Designing a minibinder against a Pseudomonas HipA-like protein

The target, a toxin module HipA-like protein from Pseudomonas (possibly one domain of it): MAASESIRFWSSASTASLMSRPGARLPMLSGLTLLDAEWKARTHPDWQYAALADELYRRGAPDQDRQELYRRMAYNVLVGNADDHPRNHAVIWKEGVWRLSPLYDVLPILDEGPAQALAMSVGIEGPRLNRGNLLSQHAHFALNKEEAEAALDEVAGWEAELHDYYSQFLAGAELDAAVDATSAARLKR

The starting binder, 63 residues long: MREEDRITSLEETRDGDDVTYTAETAAGRVVSAPSRVTAIALLLFARKHPNVIAAAVRYRRRR

In silico complex, binder last:
Amino acid sequence: MAASESIRFWSSASTASLMSRPGARLPMLSGLTLLDAEWKARTHPDWQYAALADELYRRGAPDQDRQELYRRMAYNVLVGNADDHPRNHAVIWKEGVWRLSPLYDVLPILDEGPAQALAMSVGIEGPRLNRGNLLSQHAHFALNKEEAEAALDEVAGWEAELHDYYSQFLAGAELDAAVDATSAARLKR
Amino acid sequence: MREEDRITSLEETRDGDDVTYTAETAAGRVVSAPSRVTAIALLLFARKHPNVIAAAVRYRRRR
Repeated sequence: MAASESIRFWSSASTASLMSRPGARLPMLSGLTLLDAEWKARTHPDWQYAALADELYRRGAPDQDRQELYRRMAYNVLVGNADDHPRNHAVIWKEGVWRLSPLYDVLPILDEGPAQALAMSVGIEGPRLNRGNLLSQHAHFALNKEEAEAALDEVAGWEAELHDYYSQFLAGAELDAAVDATSAARLKR
Repeated sequence: MREEDRITSLEETRDGDDVTYTAETAAGRVVSAPSRVTAIALLLFARKHPNVIAAAVRYRRRR
């Protein structure tokens, strides 16, 4: 671990976290620290999901953490969270190994319709959203091509449930904006 | 949609300038987020991937 990396402690007020061991403050590193990348206001070419996956691998995380990161990337595409950046990701020190942290910030950008790109690169073509680019680095996430395709199809299949959830509590322009930001099409093509 | 996954409440809490929305399902899954849309979206993800999201995540207030 580089001397310039900051060590932080993950804590949560969730019920599951409250049932953790006494002193359940776990060392953590942000995704920005993991990438040794500069913070920018919006996006940076060094901000890559595949690079985060590589850091998980290098630090001994089990394959399922990289596979989950891929599903998080796909979910950000589905809901229109175009502002997902390295600070929204972290690893926590748990039982002798660095693990992908629980998900803690999904913030769809509502005023622009379906996202054209994320803040982080999703594949070899950078941050541009299309199925080919999303598949282009699947191996970094401990997924073969068929498994990566299945993950994208699974997440795309959540669109109807997401719309149903939105409609339970949102209405009018807010509902329209949330639905308009949602796009399974980018996961399918 | 199963009844246990139905959202039963979406409540706003203010603490100074900070606004938090807390969404809860009939099964008792709870998520907090800075917007209504985010809380709802995060609830769906938590339902689909409960093993990776060990618990609903609530940000500590800034101070």

The site on the target includes helical stretches spanning E68 to Y75 and W158 to F169, nearby E174 and A178, and loop residues between P102 and L110. All structures and outcomes here come from computation, not from experiment.

Each variant is compared with the parent sequence, the best design so far. Edited residues belong to the binder, and the partners they touch belong to the target.

1. S9D+Y59F. S9 grazes the target's F169, and Y59 rests against D105. Claim: this variant and the parent sequence bind about equally. True or false?

Result: True, as predicted binding goes; the parent sequence stays. The binder shifts, D9 still grazes F169, and F59 leaves D105, suggesting that contact is dispensable.

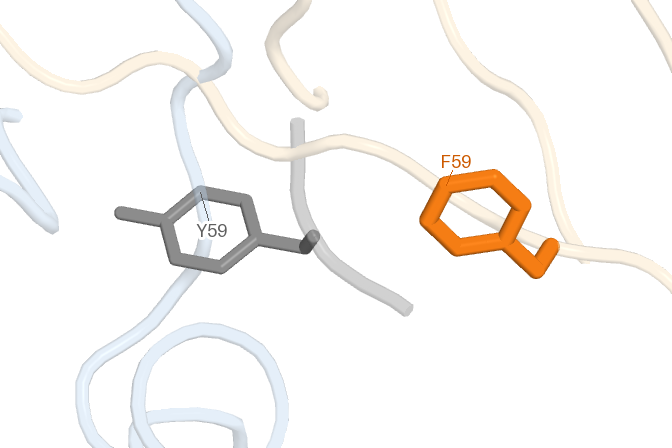
Y59F with the old binder overlaid on the new pose and no target residue near enough to draw; close-ups show old side chains gray, new ones orange and target residues blue. Only one of the repeated predictions is pictured each time, with dashes for its possible hydrogen bonds; the description keeps to bonds found in a majority of the models.

2. I7Q+F45L+R58Y+Y59M. I7 touches Y165, F169 and, by a backbone hydrogen bond, Q168. F45 fills a pocket lined by E68, R71, R72, Y75, L103 and W158. R58 has no lasting partner, and Y59 meets D105. Are these edits harmful or helpful?

Result: Harmful in the prediction, so they are dropped. Q7 loses its partners, L45 keeps only Y75 and W158, Y58 stays free, and M59 brushes the target's W10. Lost hydrophobic packing is a plausible cause.

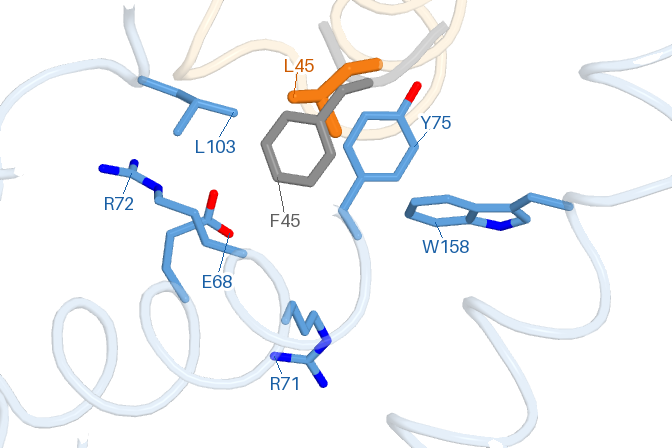
F45L beside target E68, R71, R72, Y75, L103 and W158.

3. D5R+T38L+F45M+R47Y. D5 makes a backbone hydrogen bond with Y165. T38 touches L107 and hydrogen-bonds to V106's backbone, F45 fills the pocket, and R47 forms a salt bridge with E161. Would you keep this variant or drop it?

Result: Drop it; predicted binding suffers badly. The binder cannot be placed reliably, so no contacts are available to explain the loss.

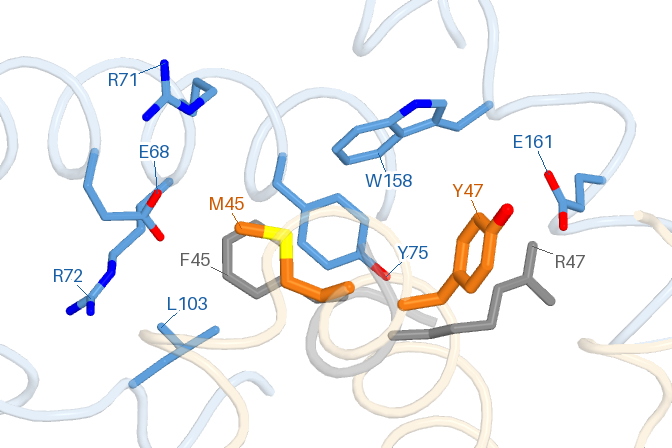
F45M+R47Y with target residues including Y75, W158 and E161.

4. R36I+F45Y. R36 lies against L170 and pairs with E174, while F45 occupies the pocket. Would the binder bind better or worse?

Result: Neither; predicted binding is similar, and the parent sequence stands. I36 keeps L170 without the salt bridge. Y45 retains most pocket contacts and hydrogen-bonds to E68, as the binder's H49 loses its own bond there. The pocket appears to accept another aromatic ring.

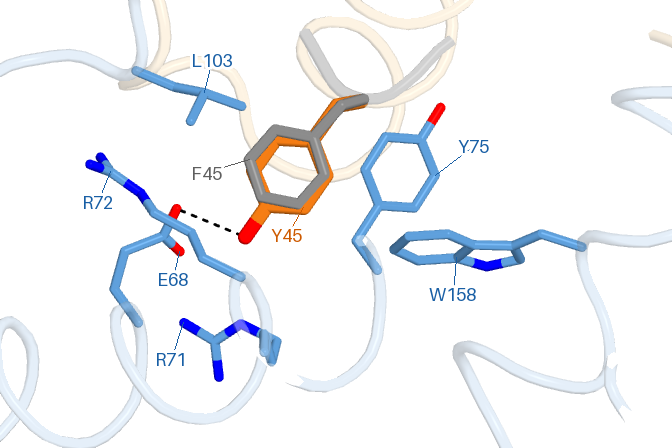
F45Y among target E68, R71, R72, Y75, L103 and W158.

5. I7V+V37S+A55Q+V57N. I7 lies on Y165 and F169, and V37 nestles among P108, L110, Y166 and A178. A55 skims S14, and V57 touches Y104. How is binding affected?

Result: Negatively, by prediction, and the variant is set aside. V7 keeps both aromatic partners, but S37 retains only Y166. Q55 grazes the target's W10, and N57 loses Y104. Small, polar serine probably suits the hydrophobic hollow poorly, though it is not tested alone.

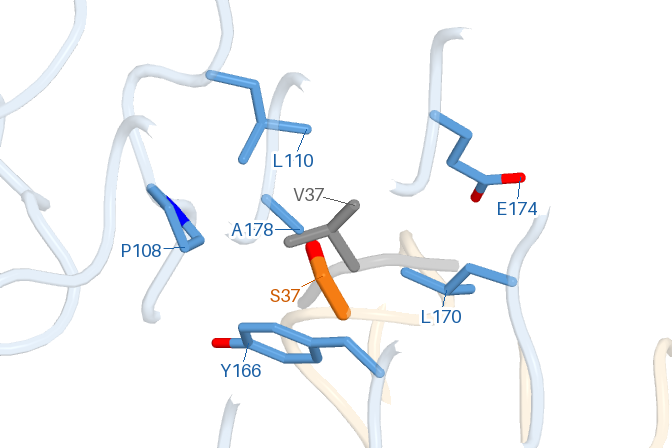
V37S near target P108, L110, Y166 and A178.

6. L43W+V52D. L43 has no consistent partner, and V52 touches E68. Claim: this variant and the parent sequence bind about equally. True or false?

Result: True, the two are modelled as comparable, and neither edit is adopted. W43 finds no partner, while D52 leaves E68 and just reaches P102. Both positions seem peripheral.

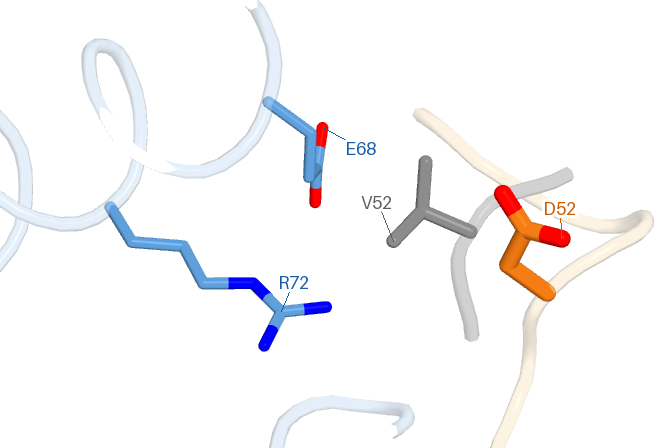
V52D with target E68 and R72.

7. F45L+I53T. F45 sits in the pocket, and I53 leans on L103. Is this pair harmful or helpful?

Result: Neither; it is computed to be roughly neutral and is not carried forward. L45 holds Y75, L103 and W158, while T53 disengages. The binder shifts, bringing its L44 onto W158. Since F45L is tolerated here, variant 2 may owe its loss to other edits, perhaps I7Q.

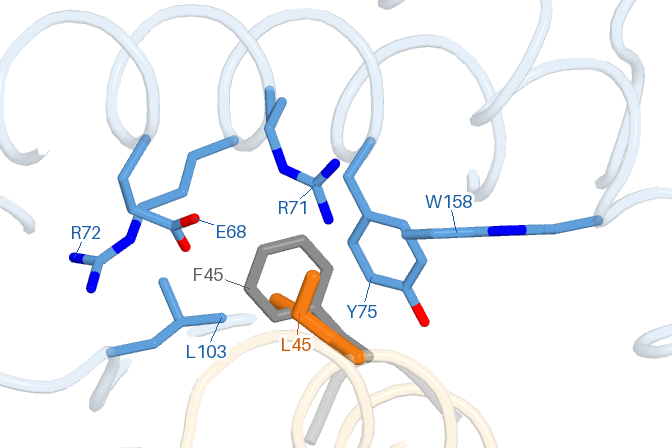
F45L with target residues including Y75, L103 and W158.

8. R29W+F45V+H49F+A54G. R29 and A54 make no lasting contact. F45 holds the pocket, while H49 touches R71 and hydrogen-bonds to E68. Would you keep this variant or drop it?

Result: Keep it; predicted binding improves, and it becomes the parent sequence. In a shifted pose, V45 touches only Y75, and F49 takes over every former partner of F45. W29 and G54 remain free. The smaller valine plausibly makes room for a ring entering from the loop, where it can lie against aromatic faces and the nonpolar stems of charged side chains. No single edit can be credited.

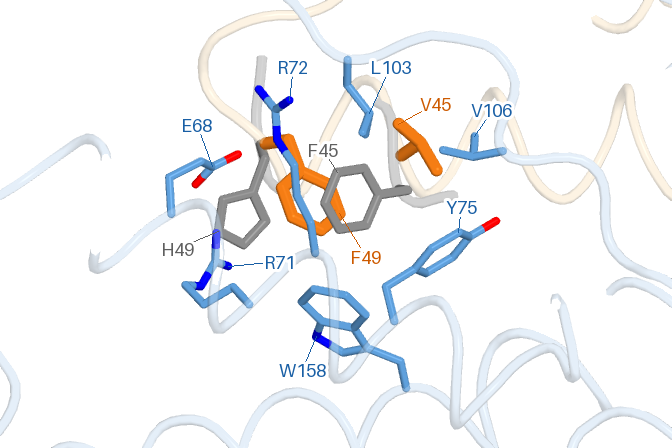
H49F+F45V with target residues including E68, R71, R72, Y75 and W158.

9. I7V+V37L+F49S+P50R. I7 covers Y165 and F169, V37 sits in its hollow, F49 fills the pocket, and P50 touches E68. Would the binder bind better or worse?

Result: Worse, the prediction says, so the parent sequence stays. V7 keeps its partners, L37 loses A178, and S49 offers only a hydrogen bond to E68. R50 gains a salt bridge with E154 but approaches the positively charged R71. With valine at 45, removing the ring leaves the pocket largely empty, the likeliest cause.

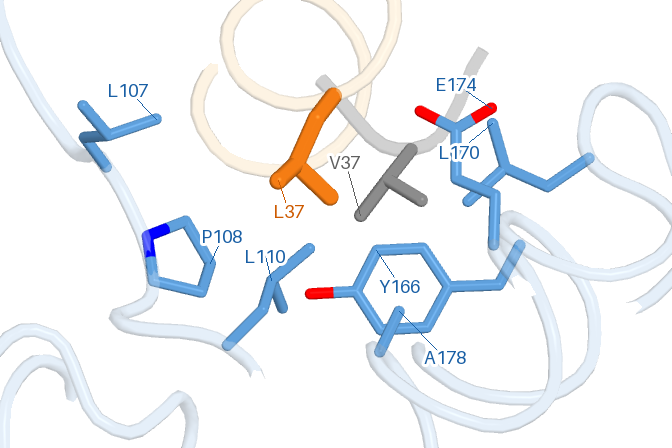
V37L near target P108, L110, Y166 and A178.

10. I40L+A56N. I40 contacts Y165, Y166, F169 and L170, whereas A56 has no regular partner. How is binding affected?

Result: Positively, in the modelled complex, making this the new parent sequence. L40 has the same partners, and N56 skims V106 and L107. Leucine may fit better or favor the binder's helix, but the contacts do not explain the gain or separate the edits.

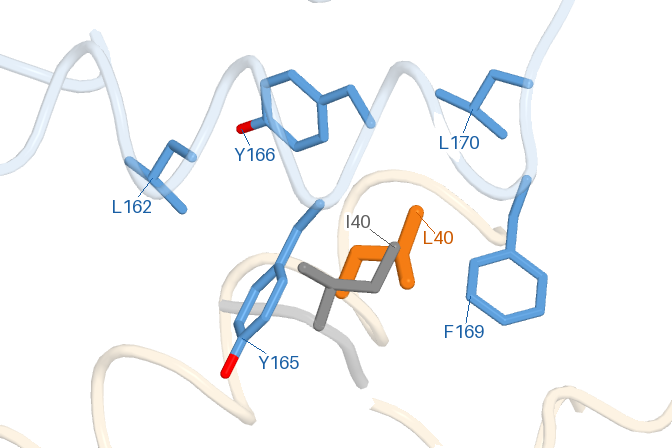
I40L beside target L162, Y165, Y166, F169 and L170.

11. A33T+T38S+A41R+I53Y. A33 is free, T38 touches L107, and A41 touches I109. I53 meets L18 and P102 and shares a backbone hydrogen bond with L103. Claim: this variant and the parent sequence bind about equally. True or false?

Result: True by prediction; the parent sequence is retained. T33 stays free, S38 makes only glancing contact, and Y53 loses L18. R41 reaches V79 and hydrogen-bonds to Y166 and T182, yet these additions bring no net gain.

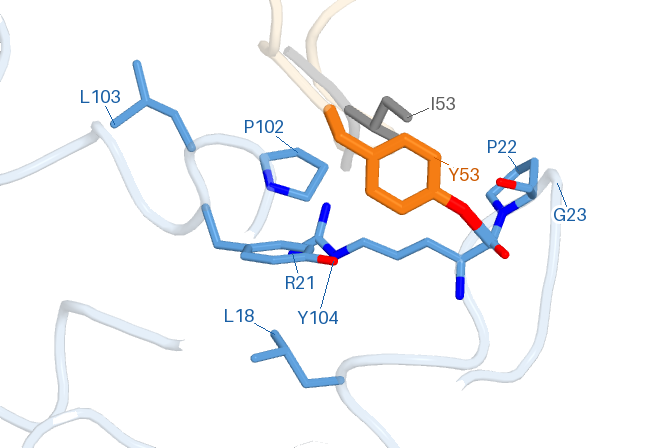
I53Y with target residues including L18, P102 and L103.

12. T38S+I53Q. T38 rests on L107, and I53 contacts L18, P102 and L103. Are these edits harmful or helpful?

Result: Neither; expected binding holds level, and they are left out. S38 grazes P108. Q53 turns to the target's W10 and preserves the backbone bond with L103, which needs no particular side chain.

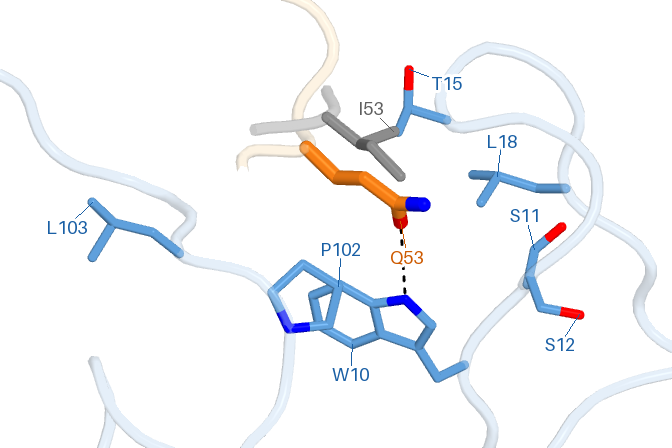
I53Q with target residues including W10, L18, P102 and L103.

13. V52A+I53Q. V52 now touches L103, and I53 meets L18, P102 and L103. Would you keep this variant or drop it?

Result: Either way; predicted binding hardly moves, and the parent sequence remains. A52 loses contact, and Q53 only skims P102. These two loop side chains apparently contribute little.

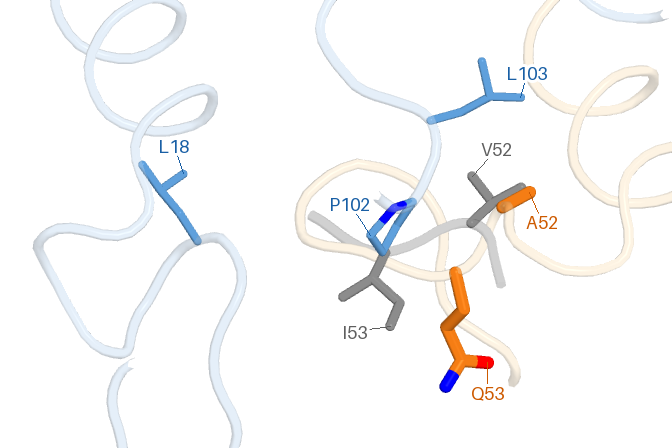
I53Q+V52A beside target L18, P102 and L103.

14. S9V+R36K+V37L+K48I. S9 brushes F169, R36 meets L170 and E174, and V37 touches Y166 and A178. K48 lies along W158, pairs with E161 and makes a backbone hydrogen bond with R71. Would the binder bind better or worse?

Result: Far worse in the prediction, and the variant is discarded. V9 disengages, K36 loses E174, L37 adds L110, and I48 keeps only W158. Variant 4 tolerates losing the E174 bridge, so suspicion falls on K48I, which removes a charge pair, or on the bulkier L37.

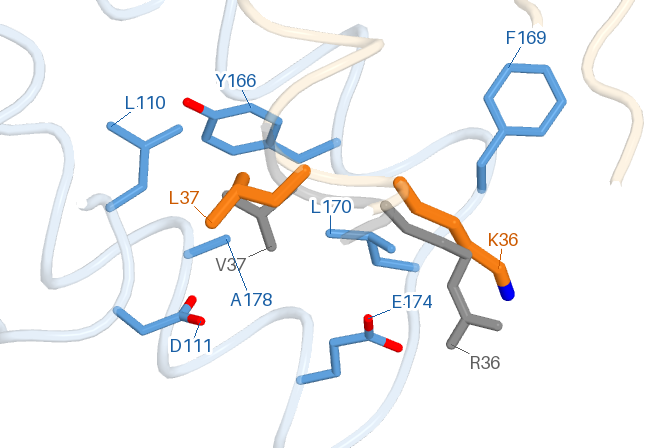
V37L+R36K with target residues including L110, Y166, E174 and A178.

15. R36Q+N51R. R36 touches L170 and pairs with E174, while N51 rests on P102. How is binding affected?

Result: It isn't, really, as far as the prediction goes; the parent sequence stands. Q36 keeps only L170. R51 forms salt bridges with D65 and E68 and hydrogen-bonds to the backbone of L100 and L103, but nears R72 and R99. Repulsion or the lost E174 bridge may offset the gains.

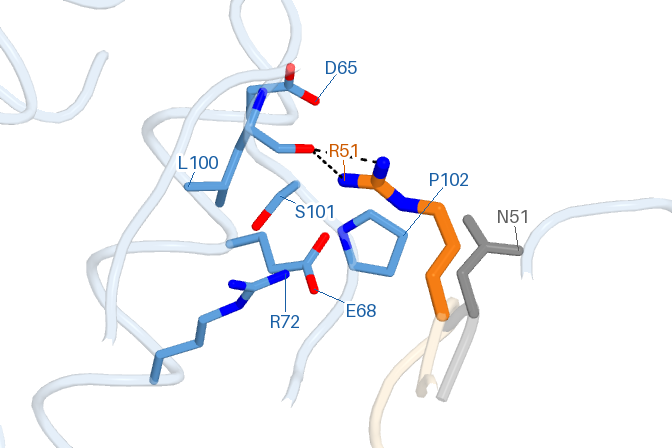
N51R with target residues including D65, E68, R72 and P102.

16. L43A+A55G. L43 only skims Y165, and A55 grazes S14. Claim: this variant and the parent sequence bind about equally. True or false?

Result: False; the variant is predicted to bind better and becomes the parent sequence. A43 still skims Y165, G55 brushes A13, and the binder's M1 gains E161. These marginal contacts do not account for the improvement.

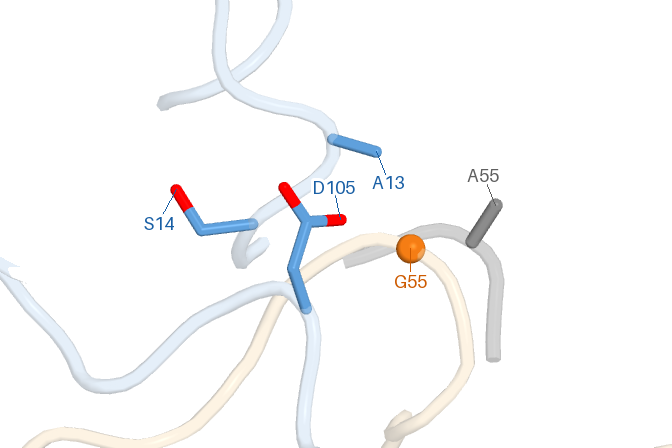
A55G near target A13, S14 and D105.

The best design, predicted to bind far better than the start and with a confidently modelled interface, carries R29W+I40L+L43A+F45V+H49F+A54G+A55G+A56N: MREEDRITSLEETRDGDDVTYTAETAAGWVVSAPSRVTALALALVARKFPNVIGGNVRYRRRR

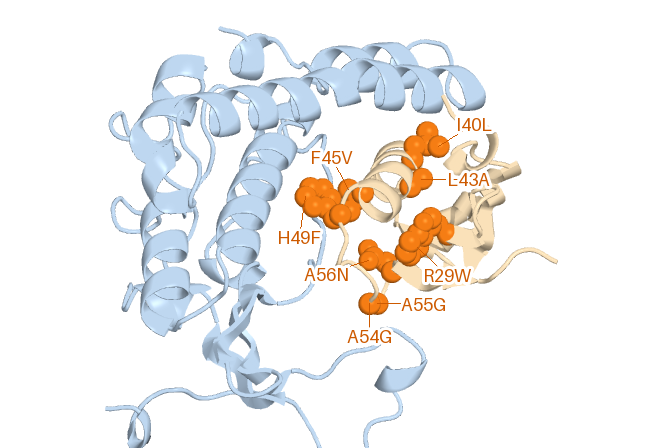
The whole final complex, with the target pale blue, the binder pale orange and side chains that differ from the start as orange spheres.

What does this target want? The predictions favor filling the pocket around its Y75, L103 and W158 with a hydrophobic side chain, best achieved here with binder F49 beside a small V45. They also favor covering the target's Y165, Y166, F169 and L170 with nonpolar residues, as binder I7, L10 and L40 do. Valine suits binder position 37, next to the target's Y166 and A178, since every variant with serine or leucine there fares worse. Binder L44 adds packing against the target's W158, and positive side chains at 47 and 48 complement its E161.

The predictions argue against emptying the pocket, placing polar residues at binder positions 7 or 37, or removing the charges at 47 or 48, although each warning rests on combined edits. Binder positions 36, 52 and 53 appear forgiving, small residues are accommodated at 43, 54 and 55, and extra polar contacts from arginine at 41 or 51 bring no predicted net benefit in the combinations tried.